The target is a cold shock CspA family protein from Micromonosporaceae, with this sequence: MQGTIANFDPETRSGSLLLDDGTPLAFGADAFNRSGLRLLRLGQRVTVESDATGVVWRVLIPGVA

The starting design is a helical minibinder of 85 residues: MSLSEKTLEVLYEIAKDNFEAIGLSTALVEEFYELAKKRYENVRRAFIIMFSMANAEMKKNGFSPYTKIQLDAVYKMAIEEAKKQ

Backbone model:
Amino acid sequence: MQGTIANFDPETRSGSLLLDDGTPLAFGADAFNRSGLRLLRLGQRVTVESDATGVVWRVLIPGVA
Amino acid sequence: MSLSEKTLEVLYEIAKDNFEAIGLSTALVEEFYELAKKRYENVRRAFIIMFSMANAEMKKNGFSPYTKIQLDAVYKMAIEEAKKQ
């Protein structure tokens, strides 16, 4: 799935994003930590991975392997 | 600067930061920004043109562009960010 970062709190390492269809999703520090990134910026395009329950499991910047 | 000018500047920074993150040329975003600014006095139209060009470049390089829903959201986020400045 693809989305866009709506906010990111570097203190809690959590935030929210909007999927391409407009669905809002929150993500926690665990999902962010799995990215290997130091921060996420407002309006950043991201790839979103969810687990079987629909919880955001990992957030990635496209093209970063 | 006016709120309109601040808003467009935030939108430029969003596009630039996104290109930097995915490895695309930020100099292209600067060109898009200057063309949009020169062509349009209306901030929303300048934003749409700038991001249309940015979307075309992202698609050319195999990246998923901002959708219309996403562009509407990004514009609103930029207004709120500009108000803090």

The site on the target spans several strands and their loops. Ala6, Leu18 and Leu42 offer nonpolar surface, Asp20 and Asp21 form an acidic loop, and the stretch from Arg41 to Arg45 presents long side chains and accessible backbone. The binder meets it mainly with helix 1, helix 4 and the loop preceding helix 4. All structures and changes in binding described here come from computation, not experiment. Each step applies a swap to the current lead, the best design up to that point.

The first step is F63M, in the binder's loop, where Phe63 rests against target Pro62 and Gly63. Predicted binding is stronger, and the variant becomes the current lead. Met63 lies against target Arg45 instead. Elsewhere, binder Asn18 trades its packing against Arg45 for a hydrogen bond to the backbone of target Gly43, and binder Met77 reaches target Leu18. A flexible methionine may settle along the arginine more easily than a rigid ring can.

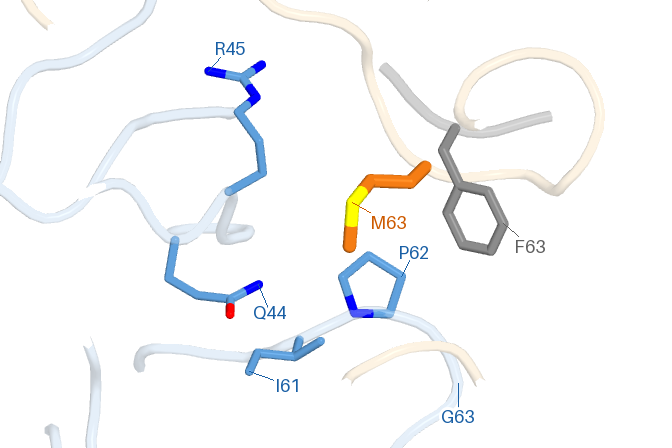
F63M is shown with the old side chain in gray, the new one in orange, and target Gln44, Arg45, Ile61, Pro62 and Gly63 in blue. Each close-up shows one of several predicted models, with close polar atoms joined by dashes; a bond that most other predictions lack is treated as absent in the text.

D17N removes the charge from Asp17, a helix 1 residue that leans on target Arg41 and forms a salt bridge with it. The swap improves predicted binding and is carried forward with F63M. Asn17 stays against Arg41 and now hydrogen-bonds to it. The contacts alone do not explain the gain, although a neutral amide may cost less than a carboxylate to withdraw from water.

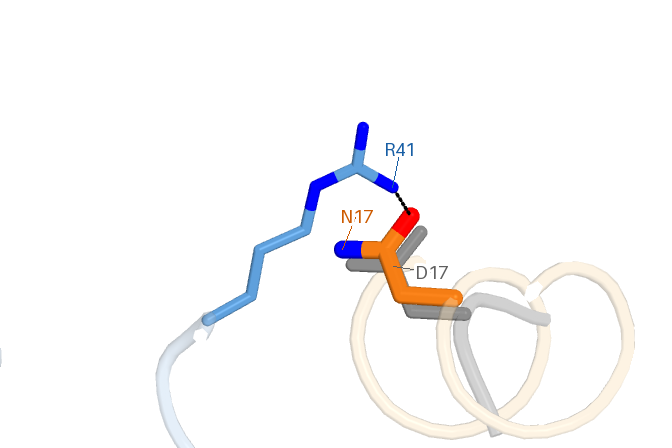
D17N is shown beside target Arg41.

One turn along the helix, A21G deletes the methyl group with which Ala21 touches target Ile61. Predicted binding is weaker, so alanine stays. Gly21 only grazes target Gln44, Ile61 and Val64, and among other shifts, the contacts gained with F63M disappear. Glycine probably leaves a small gap and makes the helix less stable.

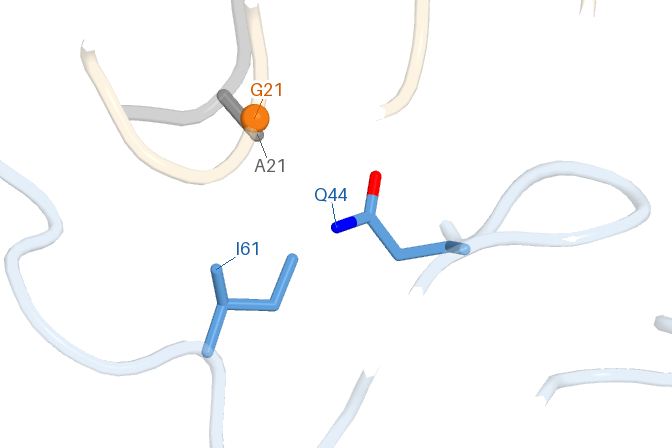
A21G is shown with target Gln44 and Ile61.

R39K exchanges one positive side chain for another on helix 2, where binder Arg39 has no lasting contact with the target. Predicted binding is essentially unchanged, and the current lead stands. Lys39 also stays clear of the target, which is the likely reason the swap matters so little.

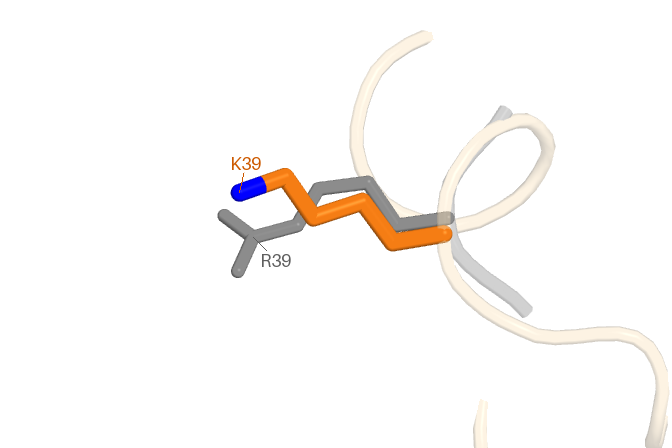
R39K is shown with no target residue near enough to draw.

N18Q lengthens a helix 1 side chain by one methylene. Asn18 hydrogen-bonds to the backbone of target Gly43 and Arg45, and also to Gln44, against which it lies. Predicted binding is much weaker, and the swap is dropped. Gln18 lies along Arg45 and keeps only the bond to that backbone, while binder Met63 loses its contact with the arginine. The amide is the same, so reach is the likely problem: hydrogen bonds to backbone leave little freedom in distance and angle.

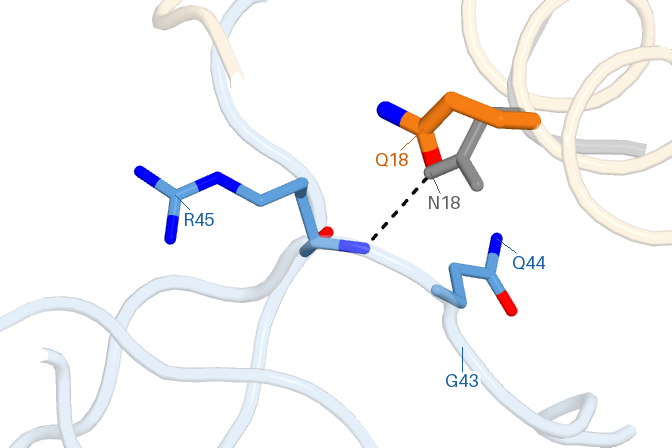
N18Q is shown with target Gly43, Gln44 and Arg45.

E20K reverses the charge of binder Glu20, which in the current lead forms a salt bridge from helix 1 to target Arg41. The step leaves predicted binding about the same and is not adopted. Lys20 finds no regular partner, and binder Asn17 loses its hydrogen bond to Arg41. These polar links seem to add little on balance, perhaps because water can replace them.

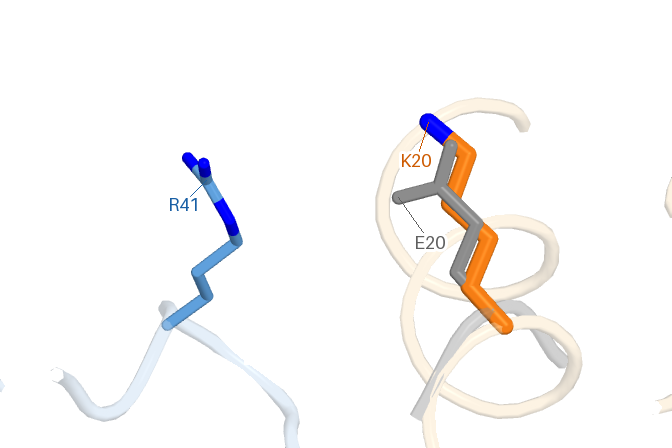
E20K is shown beside target Arg41.

Y66Q replaces an aromatic ring in the binder's loop with an amide. Tyr66 lies against target Arg45 and hydrogen-bonds to the backbone of target Gly43. Predicted binding is greatly reduced, and tyrosine is retained. The variant cannot be placed reliably on the target, so its contacts are unknown. Glutamine can form hydrogen bonds, but it presumably lacks the reach and broad, flat face that let tyrosine engage both residues.

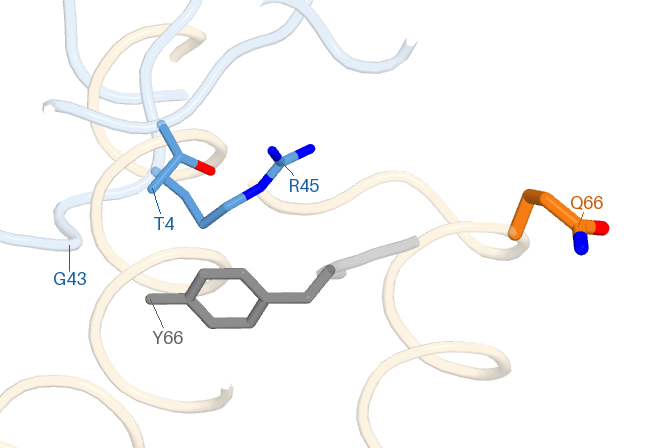
Y66Q is laid onto the earlier design's pose, with target Thr4, Gly43 and Arg45.

N17S shortens binder Asn17, which touches target Arg41 and hydrogen-bonds to it. The result is weaker predicted binding, so the current lead keeps asparagine. Ser17 still touches the arginine but makes no hydrogen bond, probably because it is too short. Since E20K loses that bond without a clear penalty, the overall fit of asparagine may matter as well.

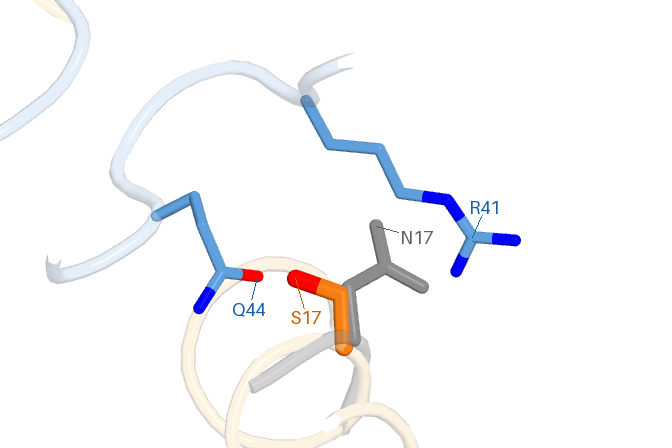
N17S is shown with target Arg41 and Gln44.

On helix 4, M77T alters the methionine that stretches across target Ala6, Leu18 and Leu42. Predicted binding is far weaker, and the swap is discarded. Thr77 reaches only Leu42. A short, partly polar side chain apparently leaves much of this nonpolar patch uncovered, and threonine's branching next to the backbone also suits a helix poorly.

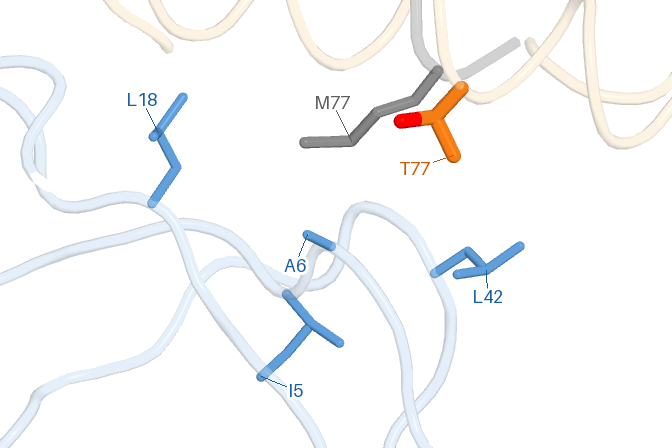
M77T is shown with target Ile5, Ala6, Leu18 and Leu42.

Y66K puts a long, positive side chain in place of binder Tyr66, the partner of target Arg45 and the Gly43 backbone. Predicted binding is sharply reduced, and the current lead stands. No dependable bound arrangement emerges, so the reason can only be inferred. Like glutamine, lysine lacks the ring and its hydroxyl, and it would also bring a like charge close to Arg45.

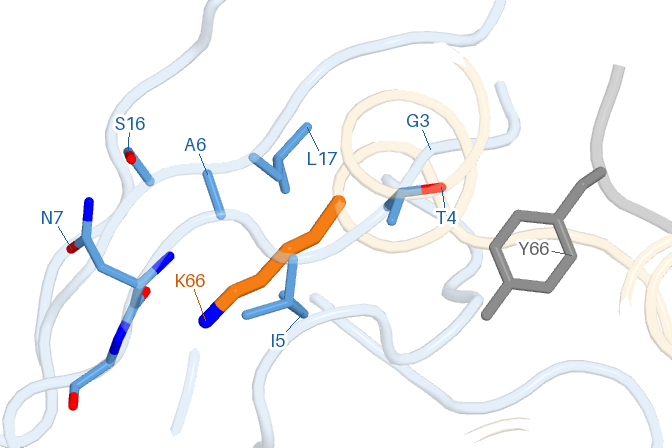
Y66K is laid onto the earlier design's pose, with target residues including Thr4, Ile5, Ala6 and Phe8.

N17F brings a large nonpolar ring to helix 1, where Asn17 hydrogen-bonds to target Arg41. This makes predicted binding much weaker, and asparagine remains. Phe17 touches Arg41 without the hydrogen bond, and binder Met77 slips off target Leu18, suggesting that the bulk disturbs the fit farther away. Taken together, the variants at position 17 point to a preference for a neutral, polar side chain of moderate size.

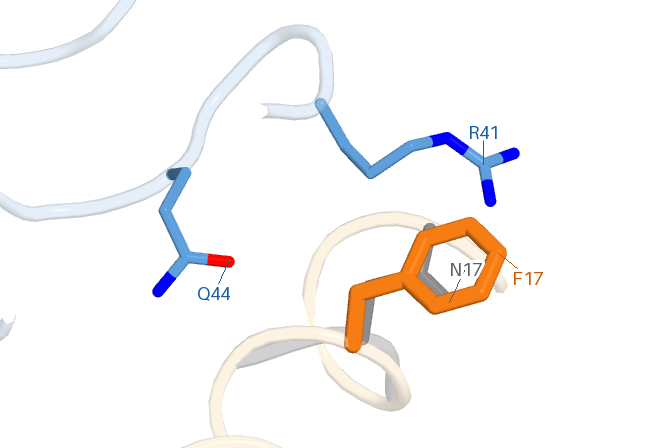
N17F is shown with target Arg41 and Gln44.

E81D shortens Glu81, which rests on target Leu42 near the end of binder helix 4. Predicted binding hardly moves, and the swap is not kept. Asp81 touches the same leucine, so either length appears adequate here.

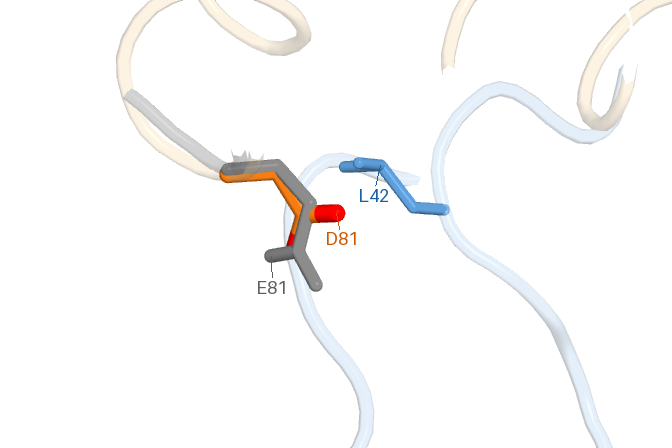
E81D is shown beside target Leu42.

A73G removes the methyl group of Ala73, a helix 4 residue that just brushes target Leu18. Predicted binding is about the same, leaving the current lead in place. Gly73 is similarly marginal, and binder Tyr66 picks up a contact with target Thr4. Unlike the methyl of binder Ala21, this one seems to fill little space at the interface.

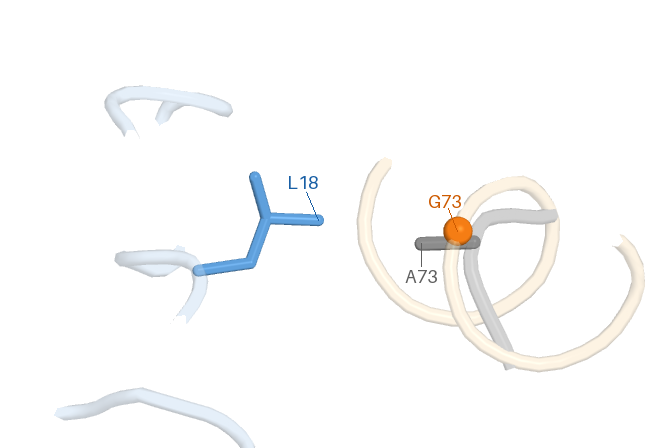
A73G is shown beside target Leu18.

S64D adds a negative charge to the binder's loop. Ser64 sits against target Gln2 and hydrogen-bonds to target Arg45 through both its side chain and its backbone. Predicted binding is reduced, so serine stays. Asp64 keeps the backbone bond and gains a hydrogen bond to Gln2, but the side-chain bond to Arg45 is lost and no salt bridge replaces it. An opposite charge nearby seems to be worth less than a well-placed hydroxyl.

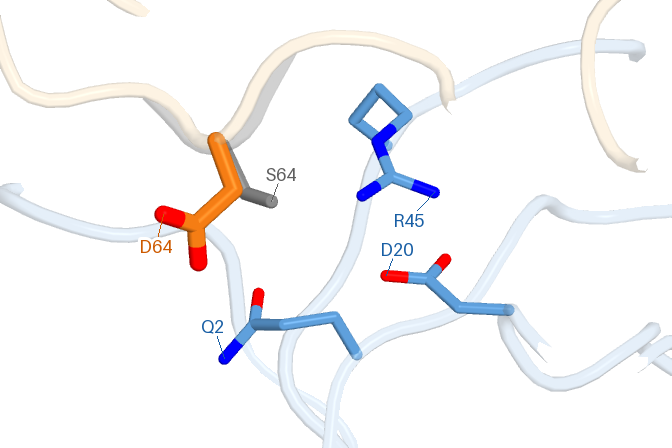
S64D is shown with target Gln2, Asp20 and Arg45.

S64R places a long, positive side chain at the same position, where serine contacts target Gln2 and Arg45. Predicted binding is weaker, and the swap is set aside. Arg64 preserves the Gln2 contact and the backbone bond but makes no side-chain bond to Arg45, and binder Met77 loses touch with target Leu18. With both charges disfavored, the missing serine hydrogen bond is the simplest shared explanation.

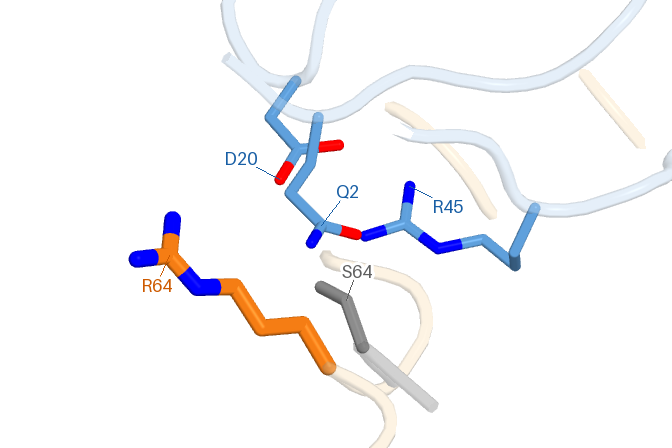
S64R is shown with target Gln2, Asp20 and Arg45.

Q70T shortens Gln70 on helix 4, which lies against target Asp20 and hydrogen-bonds to target Thr4 and the backbone of Leu18 and Leu19. Predicted binding is improved, and this variant becomes the current lead. Thr70 keeps only the Asp20 contact. However, binder Met58 on helix 3 now meets target Arg45, and binder Thr67 regains a hydrogen bond to the Asp20 backbone that is present in the starting design. The smaller residue may let its neighbors settle closer, while glutamine's bonds may barely repay the cost of dehydrating and ordering it.

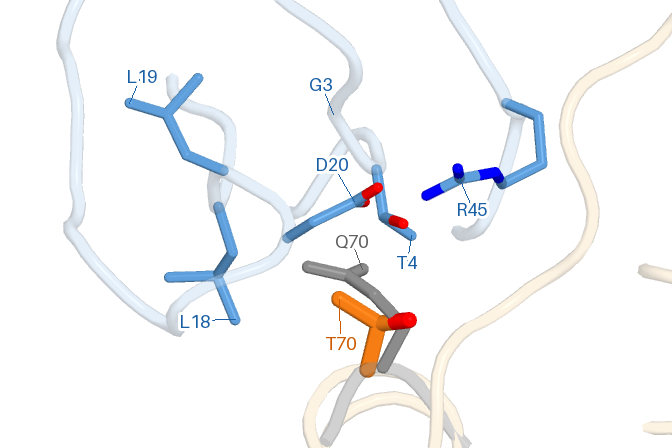
Q70T is shown with target Thr4, Leu18, Leu19, Asp20 and Arg45.

I69T puts a smaller, more polar residue in place of Ile69, which touches target Asp21 from helix 4. Predicted binding is effectively unchanged, and isoleucine is retained. Thr69 only skims target Asp20, Asp21 and Gly22. A nonpolar contact with this acidic loop probably contributes little to begin with.

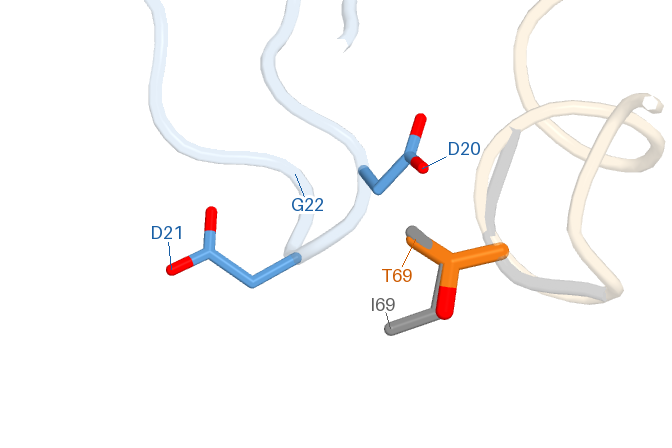
I69T is shown with target Asp20, Asp21 and Gly22.

The best design overall is F63M+D17N+Q70T. Its predicted binding is much stronger than that of the starting design, and its interface is modelled with confidence. Its sequence is: MSLSEKTLEVLYEIAKNNFEAIGLSTALVEEFYELAKKRYENVRRAFIIMFSMANAEMKKNGMSPYTKITLDAVYKMAIEEAKKQ

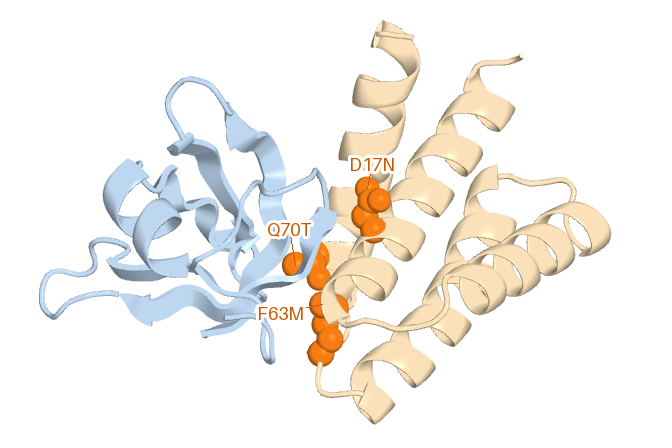
The whole final complex is shown with the target in pale blue, the binder in pale orange, and the side chains that differ from the start as orange spheres.

The predictions favor a binder that closely fits the target's Gly43 to Arg45 segment and covers the neighboring nonpolar patch. On the binder, this calls for a short amide at position 18 to meet the target backbone, tyrosine at 66 to supply both a ring and a hydroxyl, and serine at 64 to hydrogen-bond to Arg45. Position 77 needs a long nonpolar side chain, here methionine, to span target Ala6, Leu18 and Leu42. Around this core, the preferred residues are a flexible methionine at 63 against target Arg45, a neutral asparagine at 17 beside Arg41, alanine at 21 against Ile61, and a compact threonine at 70 beside Asp20.

The changes to avoid most are lengthening residue 18, removing the ring at 66, shortening residue 77 and putting a bulky ring at 17. A charge at 64, serine at 17 or glycine at 21 also reduces predicted binding, whereas binder positions 20, 39, 69, 73 and 81 each tolerate the one swap tried. Although the site carries several charges, the predictions favor side chains of suitable size and geometry over those that merely supply the opposite charge.